Biochemist: The target is alpha-ribazole phosphatase from Moraxella, possibly just one domain of it. Where does our 65-residue minibinder sit?

Structural biologist: Along a strand near the target's C-terminus and against the neighbouring helices. Every structure and outcome here is computed, and none comes from experiment.

Biochemist: The target sequence is: MQRLYFIRHGESLANAGGTPLPNADIPLTEKGHTQAKNRLTHWQQLGIRPSHIYHSAMLRTQQTALPFCQYYDMTASTLDLLDELNTLAFDAIEDISVDAHRLMNANWWQTVGLDDRHGVGADSFGEFMGRVDTFIGRIDDFADNTLFFGHGIWLGLLAYRLMNLPVRDNADIRRFRAFQTAMPMHNTVLYRLDVADDAKSLVWIAQP

The starting binder is: MVVVEIQDKKTGEIVEKQEPDEKEKKIAKLQIRIPKKPIDLKGKYLLVIINPDDPEKRKEVKIDL

In silico complex, binder last:
């Protein structure tokens, strides 16, 4: 039995509607830091020492992992495969209102093709899916009780692709988005992927 | 508990249903059972998310695959 744990980063400035920043530089809010500490308290009650800690290249996942690293006296490794989908080029969102940004992002989901890229620094959905599919191909390489600090859309796509559901075009992307938005994904949500010889399952572990 | 299932569109049969272990029921709020074999979609299946306790989300979401 192999168990892999995933924690979504705490509330970020972007989640709170703050000033736009390049995606990698978006920090946690004060509430986000509190959420990370609260998740650590819950994690301690599970009685599990992580064997390794990974975070994405994004500041917000590093900051969420920090209380765990300090408590266990561990150094986390960066795993770029965990990086969140970056839909819009920063130069297009830098100087627009919060409402204009939300509308632009909504339109992206409604129109994007698999290989379309919004602009410099943005992902295509295909590149994003490539990161997730690469992670899936490497699942057996991670130690039991490995802890990953990552992102909501990424974790939704992990679940979607583990179920062998295809993403070939915009219609499939919209199907995925409908699934992903229905999946519980609050800040610091904890999921466990259980891997046995002939079975896999993804489990949302609720905080009491 | 949140449930995620793949259902045959015609019969309602749940692909690879298994009962949750009693230990898991105490801590898990969602369990997604991952199919052992790829599913031939061809418009025959629904992806269904059932979230009965979330007042801010639809209690049941159905997605044509």

How do they meet?

Structural biologist: The binder's third strand pairs, backbone to backbone, with the target strand from Lys200 to Trp204. Nonpolar binder side chains lie against the target's Met163, Phe179 and Ala182. Every target residue we discuss is numbered above 150, and all substitutions are in the binder.

Biochemist: What happens with Ile32 to Tyr plus Asn51 to Phe?

Structural biologist: That mutant scores below the starting design. Ile32 originally touches the target's Met163 and Leu202, while Asn51 only grazes Ala182. The mutant cannot be placed with confidence, so crowding by the new rings is just a guess.

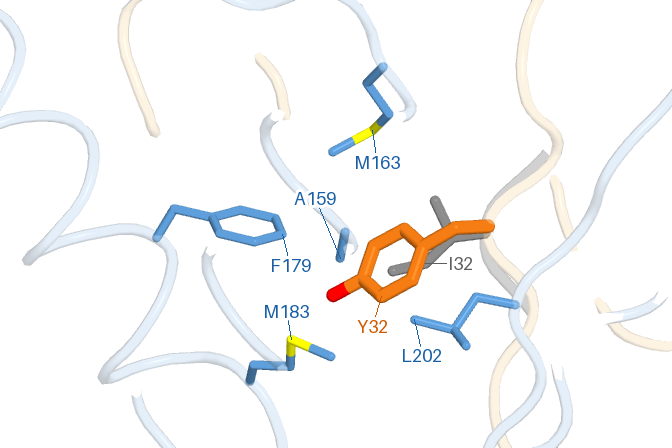
Ile32 to Tyr, with the old side chain gray, the new one orange and target residues, including Met163, Phe179 and Leu202, blue. These views use one predicted model apiece and draw its polar contacts as dashes; the description keeps to bonds found in a majority of the models.

Biochemist: And Glu13 to Lys with Lys26 to Asp?

Structural biologist: Predicted binding is greatly improved, making this the current lead. Neither loop position holds a target contact before or after, so any effect is presumably indirect. Elsewhere, binder Lys36 gains a backbone hydrogen bond to Asp198, Gln31 bonds to Ser201 and Pro38 meets Asn164, while some nonpolar packing goes.

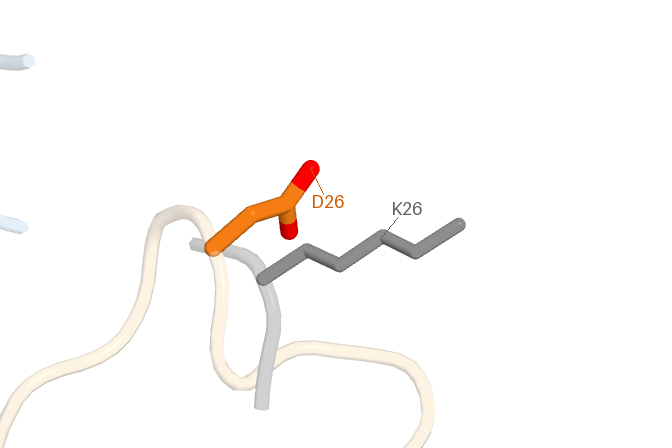
Lys26 to Asp, with no target residue near enough to draw.

Biochemist: On that background, what about Val4 to Ile and Val48 to Ile?

Structural biologist: The mutant is superior by the score and becomes the current lead. Neither position steadily touches the target, with either side chain. Isoleucine suits strands, and its extra carbon may fill out the binder's own packing. Binder Lys42 gains a salt bridge to Asp172, though it also nears the like-charged Arg175.

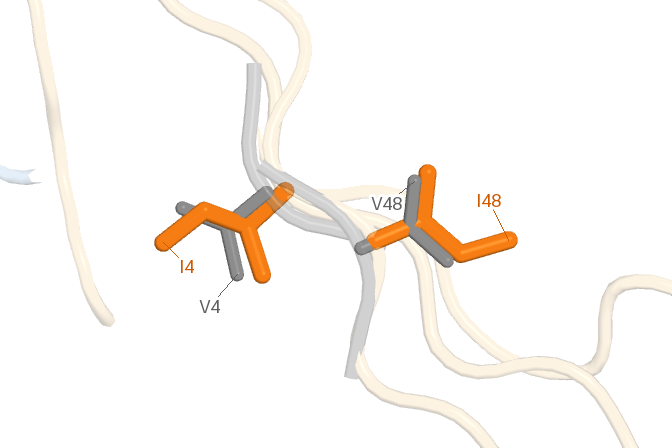
Val4 to Ile and Val48 to Ile, with no target residue within drawing range.

Biochemist: How does Ile27 to Thr with Arg58 to Thr compare?

Structural biologist: It scores far below the current lead. Ile27's backbone hydrogen bond to the target's Ala206 disappears, as does Arg58's bond to the Thr181 backbone. Threonine probably lacks arginine's reach, but either loss could matter.

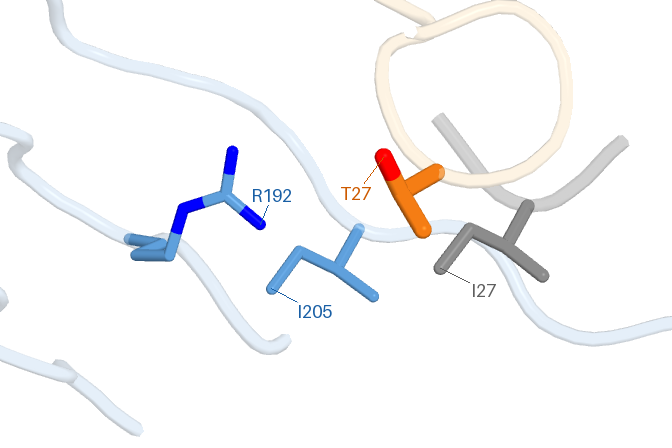
Ile27 to Thr, near the target's Arg192 and Ile205.

Biochemist: Val2 to Leu and Val61 to Met?

Structural biologist: Together they are predicted to be severely damaging. Val2 nestles against the target's Pro184 and Trp204, whereas leucine keeps only Pro184. Methionine merely brushes Ala182, where Val61 sits snugly. The binder shifts, suggesting that longer side chains fit poorly.

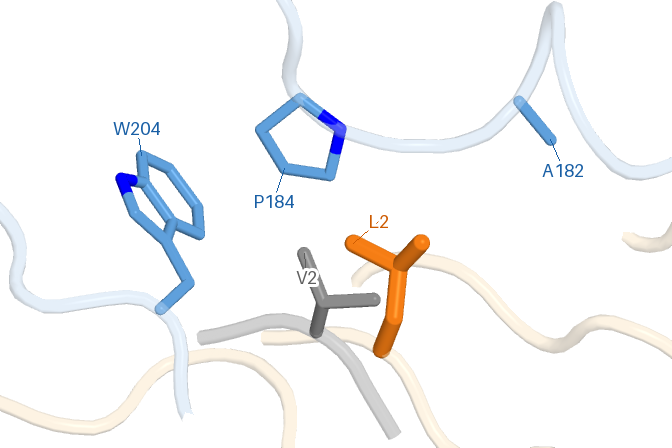
Val2 to Leu, beside the target's Ala182, Pro184 and Trp204.

Biochemist: Suppose it is Val2 to Ile and Val61 to Ile.

Structural biologist: That is a much poorer predicted binder than the current lead. Both isoleucines keep the valines' partners, so local contacts don't explain it. Farther off, binder Leu30 leaves Tyr191 and the Lys42 salt bridge breaks.

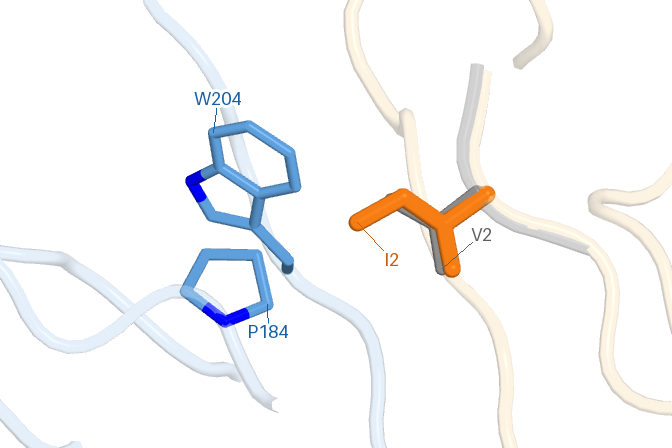
Val2 to Ile, beside the target's Pro184 and Trp204.

Biochemist: What of Glu24 to Asp with Ile34 to Thr?

Structural biologist: Predicted binding is essentially unchanged, and the current lead stays. The shorter aspartate gives up Glu24's salt bridge to the target's Arg192. Thr34 keeps the backbone bond to Lys200 and trades nonpolar packing for a hydrogen bond to the Leu162 backbone, which may compensate. Binder Lys36 loses its bond to Asp198, so that contact seems dispensable.

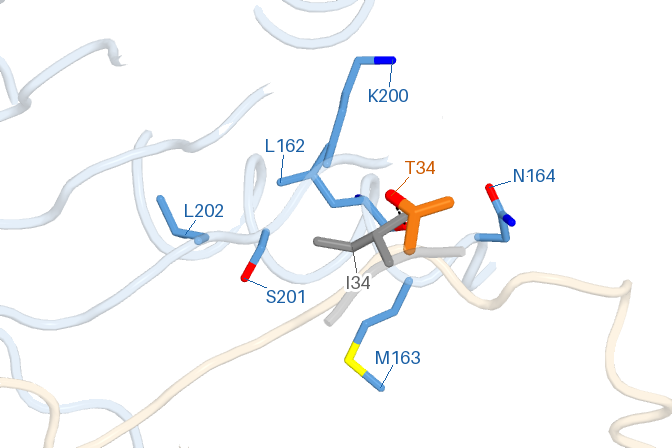
Ile34 to Thr, with the target's Leu162, Met163 and Lys200.

Biochemist: And Glu24 to Pro with Leu47 to Arg?

Structural biologist: This mutant is inferior by the score. Proline cannot form the salt bridge, arginine abandons Leu47's contact with the target's Phe179, and the binder moves. Since the bridge seemed expendable before, I suspect the charge at a nonpolar position, though proline could also distort its loop.

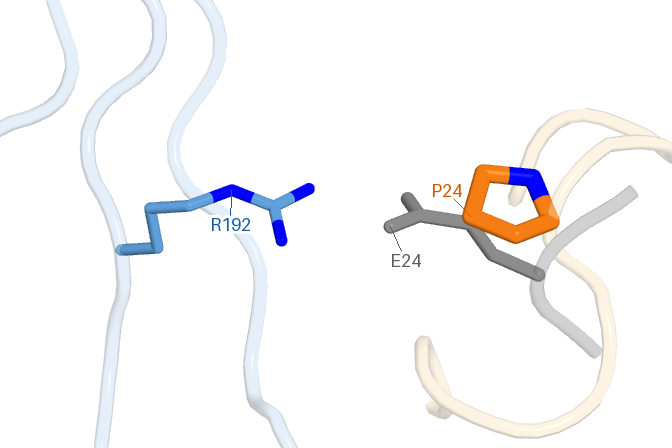
Glu24 to Pro, near the target's Arg192.

Biochemist: How about Lys29 to Met and Leu30 to Gln?

Structural biologist: Predicted binding is sharply reduced. Met29 retains lysine's contacts with the target's Trp204 and Ala206. Gln30 still bonds to the Trp204 backbone but loses Tyr191, and the binder is displaced. A polar amide plausibly suits this aromatic patch less than leucine, although the pair isn't separated.

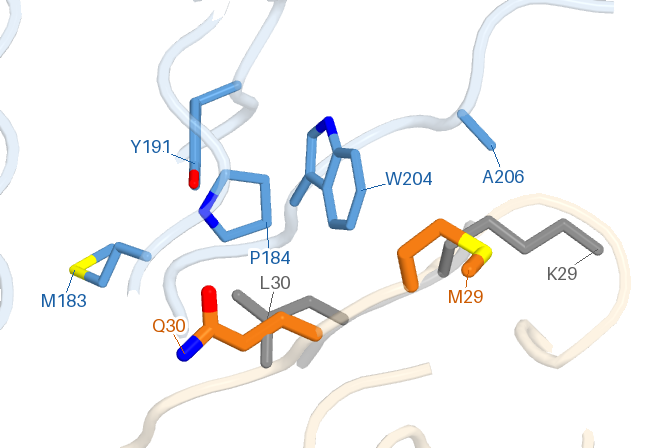
Leu30 to Gln and Lys29 to Met, with the target's Tyr191, Trp204 and Ala206.

Biochemist: Arg33 to Ile, together with Leu47 to Ser?

Structural biologist: The mutant scores below the current lead. Position 33 only skims the target's Lys200 and Ser201 either way. Ser47 loses Phe179, which binder Leu46 and Ile48 now touch instead. Both arginine and serine forfeit that contact, hinting that position 47 needs a nonpolar side chain.

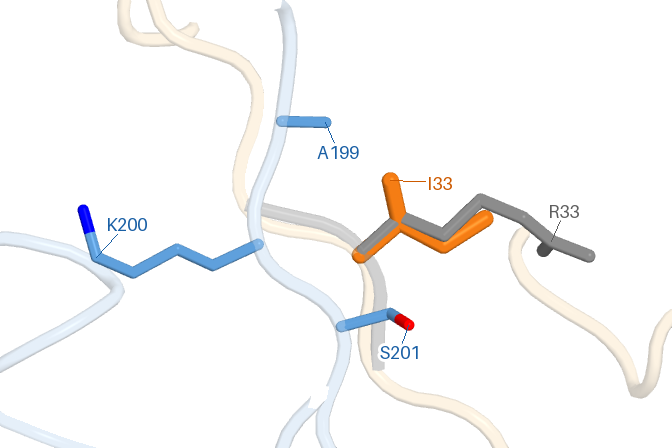
Arg33 to Ile, beside the target's Ala199, Lys200 and Ser201.

Biochemist: What comes of Ala28 to Tyr plus Ile49 to Phe?

Structural biologist: It is far inferior by the score. Alanine hardly reaches the target, while tyrosine hydrogen-bonds to Arg192 and lies against Val203 and Ile205. But Phe49 loses isoleucine's hold on Phe179 and Ala182, and binder Ile48 and Ile50 move into contact. The ring may be too bulky there.

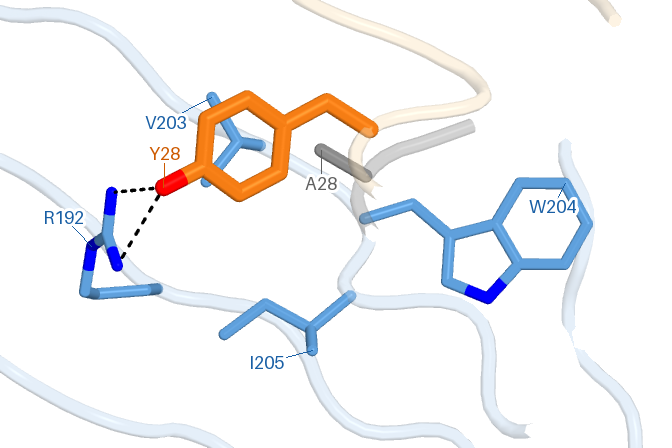
Ala28 to Tyr, with the target's Arg192, Val203 and Ile205.

Biochemist: And Ile34 to Thr paired with Ile49 to Met?

Structural biologist: That gives a poorer predicted binder. Thr34 again bonds to the Leu162 backbone. Met49 keeps the target's Phe179 and Ala182 and adds Met183. Because Thr34 appeared in a tolerated mutant, methionine is the likelier cause, perhaps fitting less well than branched isoleucine.

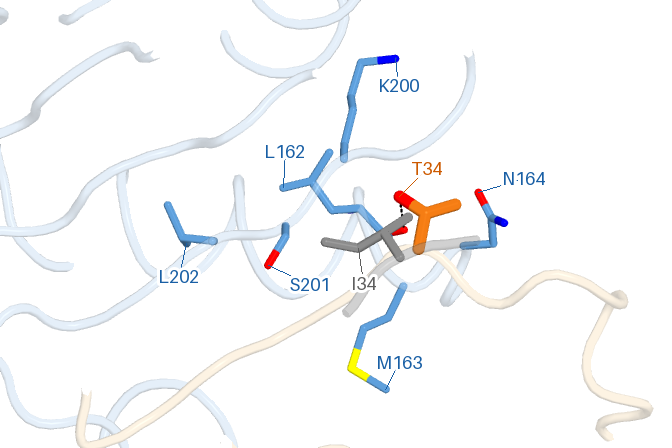
Ile34 to Thr, near the target's Leu162, Asn164 and Lys200.

Biochemist: Val2 to Ile with Lys29 to Arg?

Structural biologist: Predicted binding is reduced. Both positions keep their partners, including the target's Trp204, leaving no local explanation. Elsewhere, binder Leu30 loses Tyr191 and Arg58 loses Thr181.

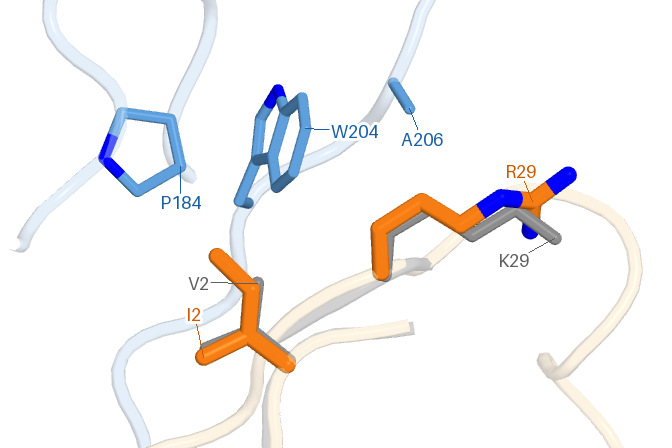
Lys29 to Arg and Val2 to Ile, with the target's Pro184, Trp204 and Ala206.

Biochemist: What if Val2 to Ile comes with Ala28 to Trp?

Structural biologist: The combination is predicted to be highly damaging. Tryptophan extends to the target's Arg192 and Val203, but Ile2 loses Trp204, the binder shifts, and Ile27's backbone bond to Ala206 breaks. The large ring may pry at this end of the strand pairing.

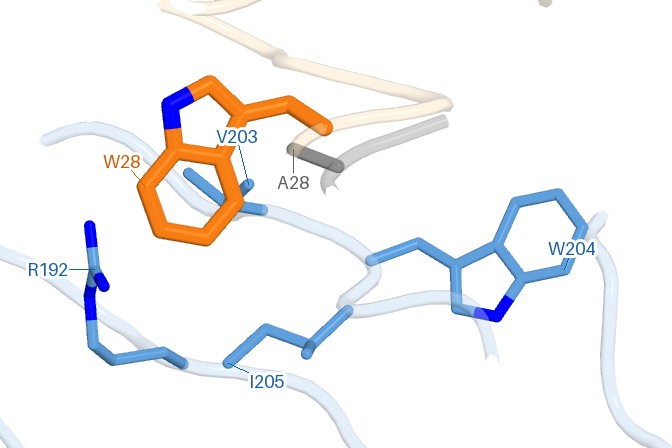
Ala28 to Trp, with the target's Arg192, Val203 and Trp204.

Biochemist: How does Arg33 to Gln with Pro38 to Ser fare?

Structural biologist: It is inferior to the current lead by the score. Glutamine sits closer against the target's Ser201 than arginine does, but serine loses Pro38's contact with Asn164. Removing proline may also loosen that binder loop.

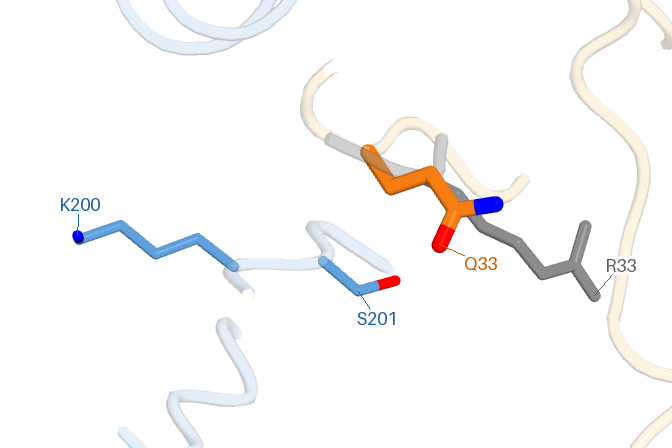
Arg33 to Gln, beside the target's Lys200 and Ser201.

Biochemist: And Leu30 to Ile with Arg33 to Gln?

Structural biologist: This mutant scores far below the current lead. Ile30 keeps the target's Tyr191 and Trp204, and Gln33 makes only glancing contact. Binder Val2 loses Trp204, but it does so in the tolerated mutant too, so the contacts leave the drop unexplained.

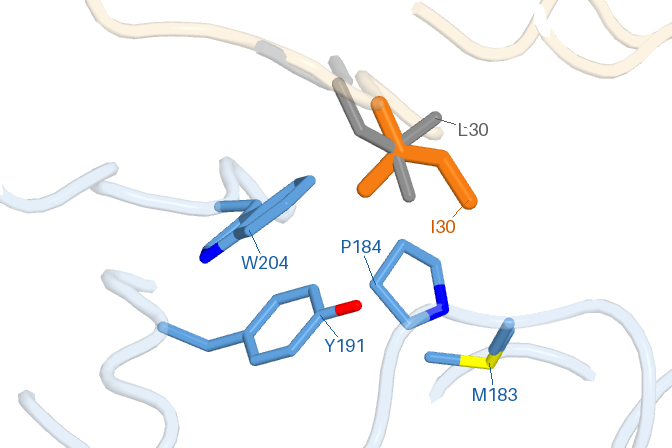
Leu30 to Ile, with the target's Pro184, Tyr191 and Trp204.

Biochemist: Which design comes out best overall?

Structural biologist: The current lead, carrying Glu13 to Lys, Lys26 to Asp, Val4 to Ile and Val48 to Ile. It scores far above the start, with a confidently modelled interface.

Its sequence is: MVVIEIQDKKTGKIVEKQEPDEKEKDIAKLQIRIPKKPIDLKGKYLLIIINPDDPEKRKEVKIDL

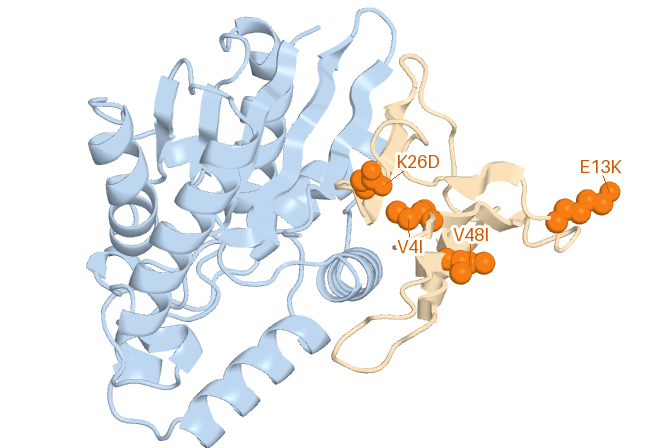
The whole final complex, with the target pale blue, the binder pale orange and side chains that differ from the start as orange spheres.

Biochemist: So what does this target want from a binder?

Structural biologist: The predictions favor backbone pairing through binder positions 27, 29, 30, 32 and 34, supported by aliphatic side chains of the existing size. That means Val2 and Leu30 at the target's Trp204, Ile32 at Met163, Leu47 and Ile49 at Phe179, and Val61 at Ala182. Pro38 and the long, polar Arg58 look worth keeping, while Asp24 with Thr34 is tolerated. The gains come from positions outside direct contact.

The predictions disfavor aromatic rings at binder positions 28, 32 and 49, polar residues at 30 and 47, and even slight enlargement at 2 and 61. Since every substitution comes paired with another, these preferences remain inferences.